The target was a DUF2200 domain-containing protein from Agarivorans.

Target sequence: MKSTQEQDDQIANMVFSKIYPLYLTKVEKKARTSNELNQVISWLTGYSEAVLQKHINGSATFEAFFADATINPNAKLITGKICGYKVEEIDNPITQQVRYLDKLVDELAKGHELKKILRSA

Starting minibinder sequence: KISINELLDLEEERNIFAKNAQARALFFMMRRFLSDEDNDPEFIKKILKQFRKIFKEEVDDDELKEVDEFFDKLEEVVEEMIEEKEKSQ

In silico complex, binder last:
């Protein structure tokens, strides 16, 4: 599924630290914890907790946030739909990485086991 | 009565944040958080309050009233959802 250039630019320019509290609200409403959310983000990005905390308190856009990340090689195992789009079919790399995160957060909120959310080959 | 998704569709067609790319990006992200069919109205209300704060930080002073009017409409729909839920319990 191909997004427009405008949509891709809009996503890339969103500030991670402004969106993170929204992810936290979503998972906490479903009895998940900030520790679990941070583990998911760290698994996806390769960030240590210290680096992740700097981003949570910082001003990096998603483009900058993911550009510095070492995306988990098992991220390609994240498949399926989020908001009507199959994440594995997304062409733009930043958009795909944001949608990977969206998918993992959705799985947390739906009660999936952390062990299964953090894909292993 | 109008649903959250119908109201969001109307506002997207109006393109009320046409001159503010960051606000448009926030609008699309907000739609993602609100599109889950299992969303509890109290969760929706909490998310809308967080997004209102973020939107108001991104827009110019002359857009603040329009942002508040937009979120007031959304919150009115959410309050109706809460009232309907309470009556069916």
């Amino acid at each position: 599924m191909k997004s427009t250039q405008e949509q891709d630019d809009q996503i890339a320019n969103m500030v991670f630290s402004k969106i993170y509290p929204l992810y936290l609200t979503k998972v906490e409403k479903k009895a998940r914890t900030s520790n679990e959310l941070n583990q998911v983000i760290s698994w996806l990005t390769g960030y240590s907790e210290a680096v992740l905390q700097k981003h949570i308190n910082g001003s990096a856009t998603f483009e900058a946030f993911f550009a510095d990340a070492t995306i988990n090689p098992n991220a390609k195992l994240i498949t399926g739909k989020i908001c009507g789009y199959k994440v594995e079919e997304i062409d733009n790399p930043i958009t795909q990485q944001v949608r990977y995160l969206d998918k993992l957060v959705d799985e947390l909120a739906k009660g999936h086991e952390l062990k299964k959310i953090l894909r292993s080959a | 009565k109008i649903s959250i998704n119908e109201l969001l569709d109307l506002e997207e067609e109006r393109n009320i944040f046409a001159k503010n790319a960051q606000a448009r990006a926030l609008f699309f992200m907000m739609r993602r958080f609100l599109s889950d069919e299992d969303n509890d109205p109290e969760f929706i209300k909490k998310i809308l309050k967080q997004f209102r704060k973020i939107f108001k930080e991104e827009v110019d002073d002359d857009e603040l009233k329009e942002v508040d009017e937009f979120f007031d409409k959304l919150e009115e729909v959410v309050e109706e959802m809460i009232e309907e839920k309470e009556k069916s319990q």

All structures, and every rise or fall in binding, were computed predictions that no measurement confirmed.

The first variant made the change F28Y in the binder's second helix, where F28 rested against target Q10. Predicted affinity was essentially unchanged, and the starting design remained the baseline. The tyrosine only grazed target Q7 and Q10, so its added hydroxyl apparently found no useful partner.

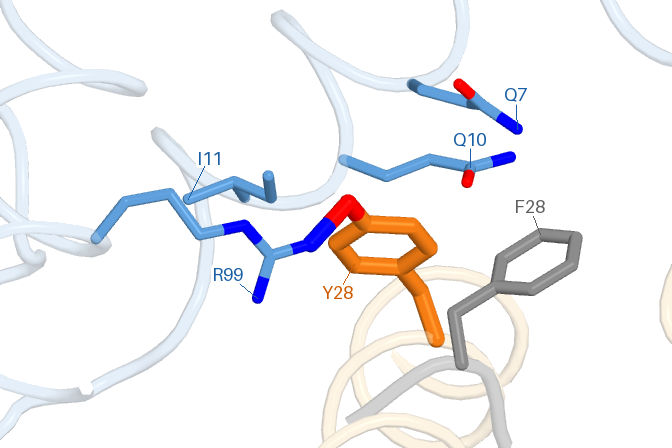
F28Y is shown near target Q7, Q10, I11 and R99, with the old side chain gray, the new one orange and target residues blue. In every panel, a dashed line is a polar contact in that particular model; the text counts only contacts that most of the models share.

The next variant combined F28V with K46L and I54F in the third helix. Binder F28 had touched target Q10, K46 had touched T25, and I54 had lain against K18 and L22. The predicted effect was neutral, so the baseline stayed. V28 and L46 made only faint contact, while F54 kept target K18 but lost L22. Binder Q50 also lost its hydrogen bond to target T25. Position 28 seemed undemanding, although opposing effects could have cancelled.

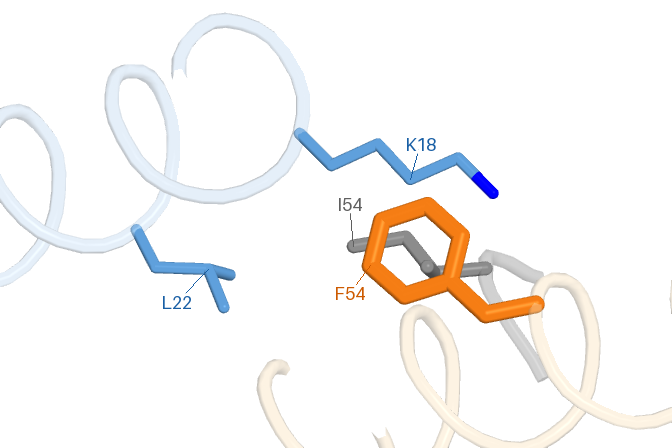
I54F is shown with target K18 and L22.

E42K and E58Q were tried together in the third helix. Binder E42 had brushed target K29, and E58 had formed a salt bridge with target K18. Predicted affinity decreased, and both changes were dropped. The variant could not be placed reliably on the target, leaving no new contacts to read. Removing acids near two lysines, and adding a positive charge, plausibly made the surfaces less complementary.

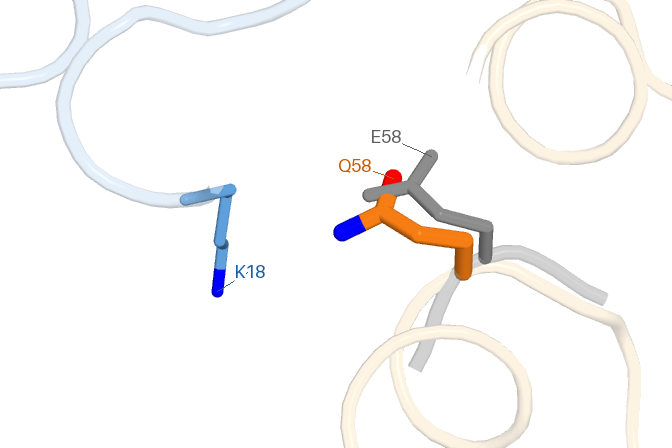
E58Q is shown with target K18.

F43D replaced a ring in the binder's third helix that lay across target T25, K26 and K29. Predicted affinity held about level, and the baseline was kept. The aspartate touched only K29 and formed a salt bridge with it, while binder D40 lost its own bridge to that lysine. The new charge pair may have roughly offset the lost contacts.

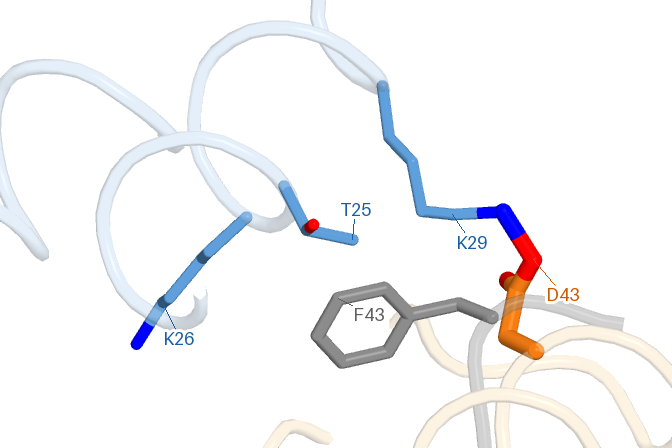
F43D is shown with target T25, K26 and K29.

M29L and R32D came next, both in the second helix. Binder M29 had contacted target M14 and I19. R32 had touched target C83 and formed a salt bridge with D102, but sat close to the like-charged R99. The pair had no clear predicted effect and was not retained. L29 kept only M14, and D32 only C83. Relief from repulsion by R99 might have balanced the lost contacts.

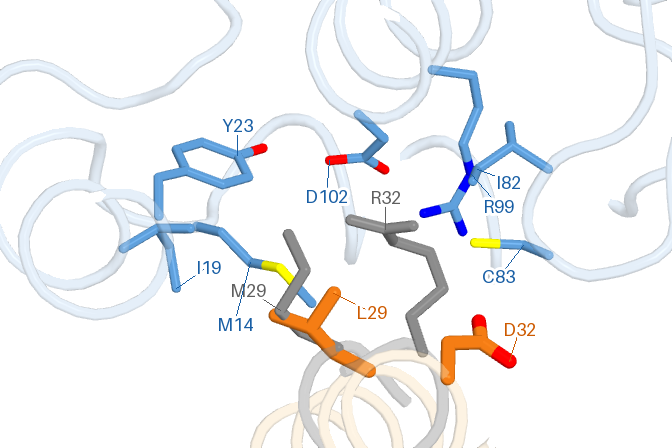
R32D and M29L are shown with target M14, I19, Y23, I82, C83, R99 and D102.

Another variant paired R24A, in the second helix, with I54F. Binder R24 had formed a salt bridge with target E6, and I54 had touched target K18 and L22. The predicted effect was negative, leaving the baseline in place. No dependable binding arrangement emerged. Because I54F had been tolerated earlier, the lost salt bridge was a reasonable suspect, but the accompanying changes differed and R24A was never tested alone.

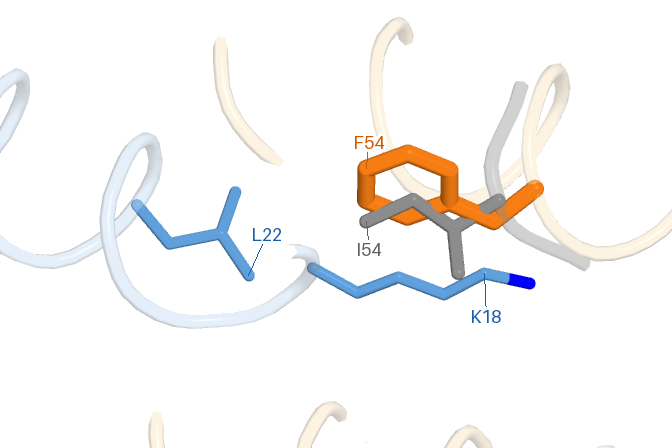
I54F is shown beside target K18 and L22.

M29W changed only the binder methionine that contacted target M14 and I19. Predicted affinity increased greatly, and this variant became the baseline. The tryptophan kept both contacts, reached target I11, F62 and V98, and hydrogen-bonded to the backbone of Q10. Nearby, binder F28 gained contact with target Q7 and I11. The large indole probably filled a hydrophobic pocket that methionine and leucine had only partly occupied, with its ring NH supplying a polar anchor.

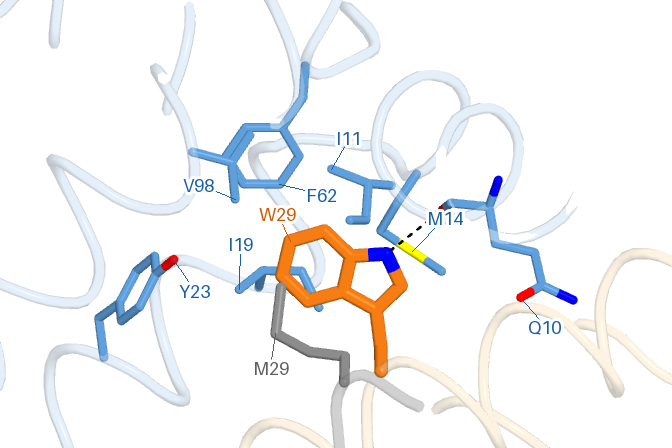
M29W is shown with target Q10, I11, M14, I19, Y23, F62 and V98.

With W29 in place, R32D was combined with F43Y. Binder R32 now touched target I11, still paired with D102 and still lay near R99, while F43 covered target T25, K26 and K29. The predicted effect was positive, and both changes entered the baseline.

The binder settled into a different position. D32 formed a salt bridge with target K26, touched I82 and C83, and hydrogen-bonded to the C83 backbone, though it sat near the like-charged D102. Y43 kept the phenylalanine's contacts. Binder W29 gained a hydrogen bond to target D102, and R24 lost its bridge to target E6. The new polar contacts may explain the gain, but R32D had brought none alongside M29L, and neither change could be credited alone.

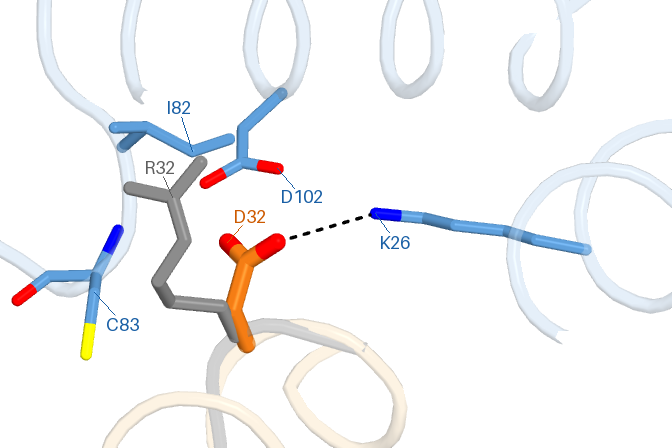
R32D is shown with target K26, I82, C83 and D102, with the old binder overlaid on the new pose.

I47M and E57L both altered the third helix, where I47 touched target T25 and E57 formed a salt bridge with target K18. Predicted affinity decreased sharply, and neither change was kept. The modelled placement was too uncertain to interpret. Losing an acid beside K18 echoed the E58Q variant, although the longer, unbranched methionine could also have disturbed the fit.

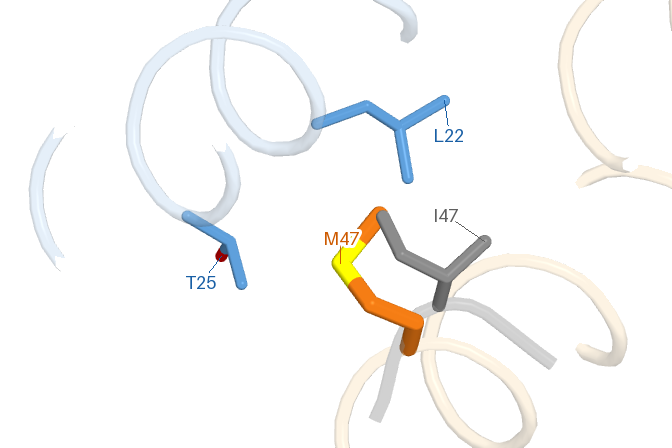
I47M is shown with target L22 and T25.

A21D, F33D and Y43L were then introduced together. In the second helix, A21 had touched target E6 and Q10, and F33 had lain against target L22, Y23 and K26. Binder Y43 had covered target T25, K26 and K29. The predicted effect was strongly negative, so the baseline stood. D21 touched Q7 but sat near the like-charged E6, D33 traded the ring's contacts for a salt bridge with K26, and L43 reached only K29. Binder W29 also lost its hold on target F62 and its hydrogen bond to D102. Repulsion and lost nonpolar contact probably both contributed.

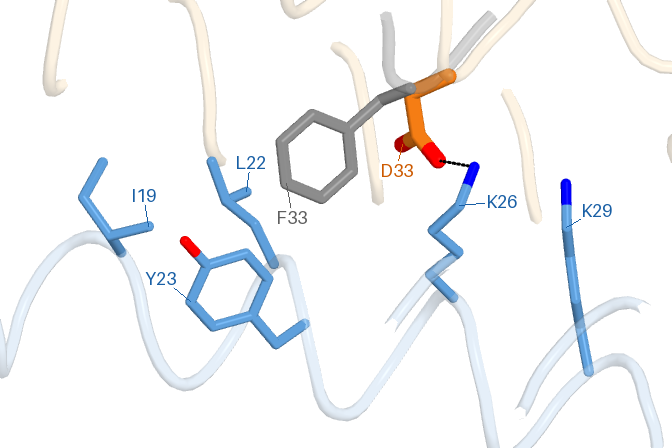
F33D is shown with target I19, L22, Y23, K26 and K29.

The following variant carried Q22M and K53A. Q22, in the second helix, had contacted target Q10 and M14, whereas K53, in the third, had no consistent partner. Predicted affinity increased, making this the new baseline. M22 touched the same residues, A53 stayed clear of the target, and binder D36 no longer lay near the like-charged target D106. Methionine may have suited target M14 better, or removing a lysine may have helped near a lysine-rich surface. The contacts did not settle which.

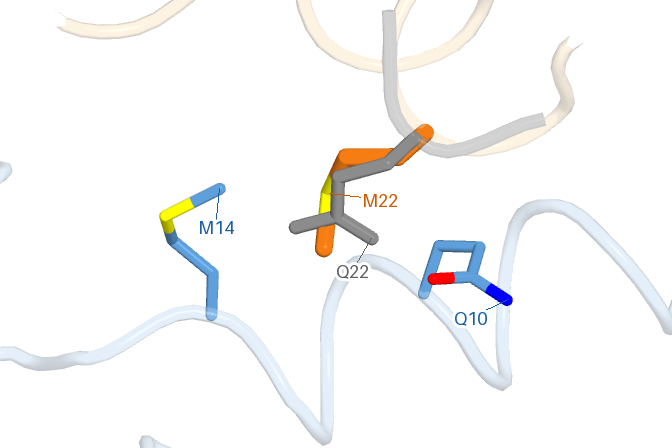
Q22M is shown with target Q10 and M14.

N39D altered the loop between the binder's second and third helices, where N39 hydrogen-bonded to target K29. There was little change in predicted affinity, and N39 was retained. The aspartate formed a salt bridge with K29, but binder D36 lost its bridges to target K29 and K110. The extra acid seemed to redistribute charge pairing without adding to it.

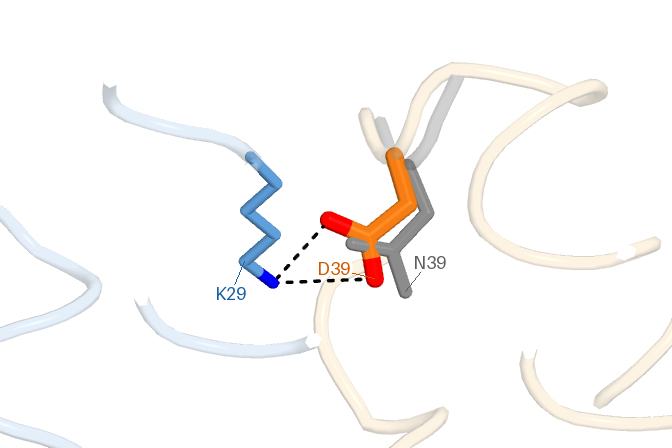
N39D is shown with target K29.

R24Y was tested with I54A. By this stage binder R24 only skimmed target Q7, while I54 rested on target M14 and L22. A large decrease in predicted affinity followed, and the variant was set aside. Y24 touched target Q7 and Q10 and hydrogen-bonded to Q7, but A54 made no lasting contact. Binder A21 and M22 also came away from target E6 and Q10, respectively. Alanine may have left a hydrophobic gap, or the tyrosine may have displaced its neighbours.

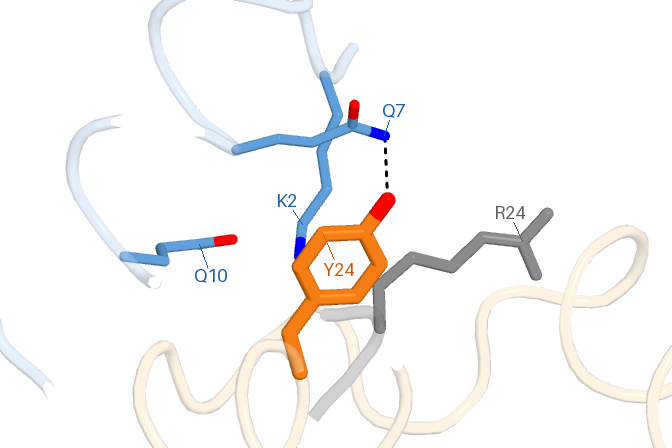
R24Y is shown with target K2, Q7 and Q10.

D36E and Q50H were made together. D36, in the binder's loop, had formed salt bridges with target K29 and K110. Q50, in the third helix, had touched target L22 and hydrogen-bonded to T25 and the P21 backbone. The predicted effect was markedly negative, and the baseline was unchanged. E36 kept K29 but exchanged K110 for K30. H50 kept only the L22 contact, and binder I54 lost its contact with that leucine. The rigid ring probably could not reproduce glutamine's hydrogen bonds, though the longer acid may have shared the blame.

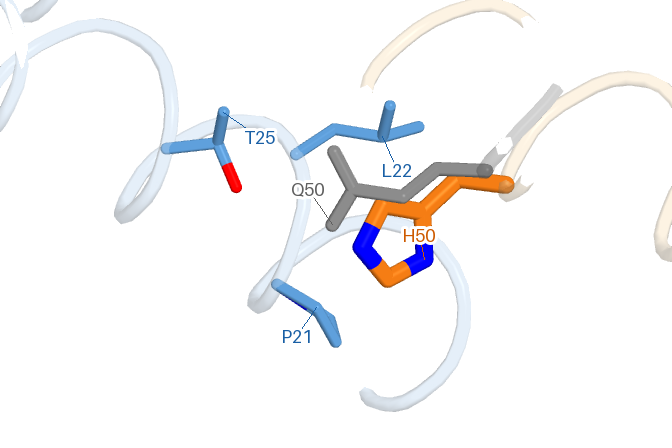
Q50H is shown with target P21, L22 and T25.

F33V, on its own, replaced the binder ring lying against target L22, Y23 and K26. Predicted affinity decreased steeply, so F33 stayed. The valine made no sustained contact, the binder moved, and its W29 lost the hydrogen bond to target D102. As with the earlier aspartate, a short side chain seemed unable to cover this largely nonpolar patch.

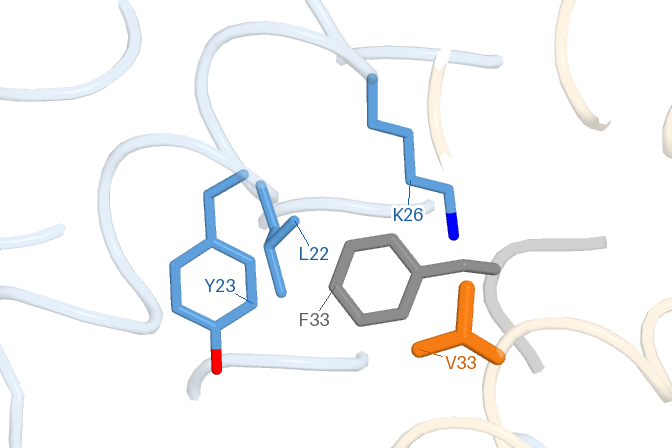
F33V is shown with target L22, Y23 and K26.

A21T, A25V and D40P were applied together. In the second helix, A21 had touched target E6, and A25 had only just reached target Q7 and I11. D40, in the binder's loop, no longer had a regular partner. The predicted effect was positive, and all three were kept. T21 hydrogen-bonded to E6 and touched E6, Q7 and Q10, while V25 sat against Q7 and I11. P40 stayed out of contact. The slightly larger side chains probably filled spare room, and proline may have stiffened the loop, but their contributions were not separated.

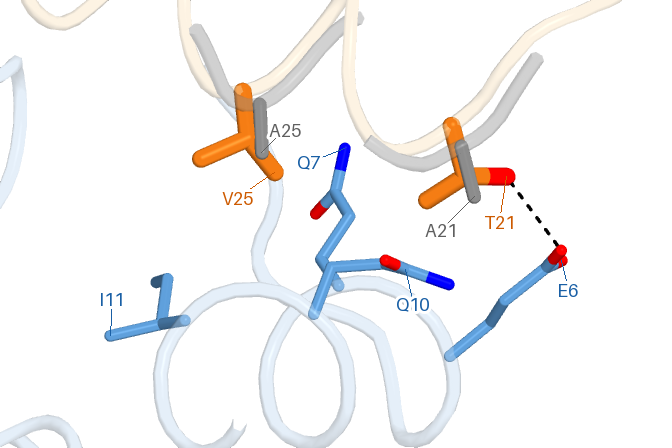
A21T and A25V are shown with target E6, Q7, Q10 and I11.

This last variant was the best overall, with a confidently modelled interface and much higher predicted affinity than the start. It carried A21T, Q22M, A25V, M29W, R32D, D40P, F43Y and K53A.

Final sequence: KISINELLDLEEERNIFAKNTMARVLFFWMRDFLSDEDNPPEYIKKILKQFRAIFKEEVDDDELKEVDEFFDKLEEVVEEMIEEKEKSQ

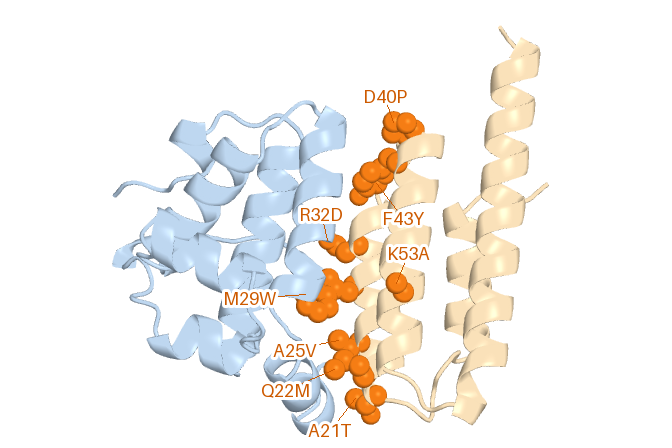
The final complex is shown with the target pale blue, the binder pale orange and side chains that differ from the start as orange spheres.

For this target, the predictions most clearly favored two aromatic anchors, each supported by a single change. These were tryptophan at binder position 29, among target M14, I19, F62 and V98, and phenylalanine at 33, against target L22, Y23 and K26.

Combined changes gave less certain support for threonine at binder position 21 beside target E6, nonpolar side chains at 22 and 25 near target M14 and I11, and a sizeable hydrophobic residue at 54 over target M14 and L22. They also favored glutamine at 50 for hydrogen bonding to target P21 and T25, and acids facing the target's lysines: binder D32 at K26, D36 at K29 and K110, and E57 and E58 at K18. Binder positions 28, 39 and 43 tolerated some variation.

The predictions argued against shortening binder F33 and, more tentatively, against removing acids near target K18, placing an acid beside target E6, or trimming binder I54 to alanine. Extra salt bridges to target K29 brought no predicted gain when they replaced existing ones.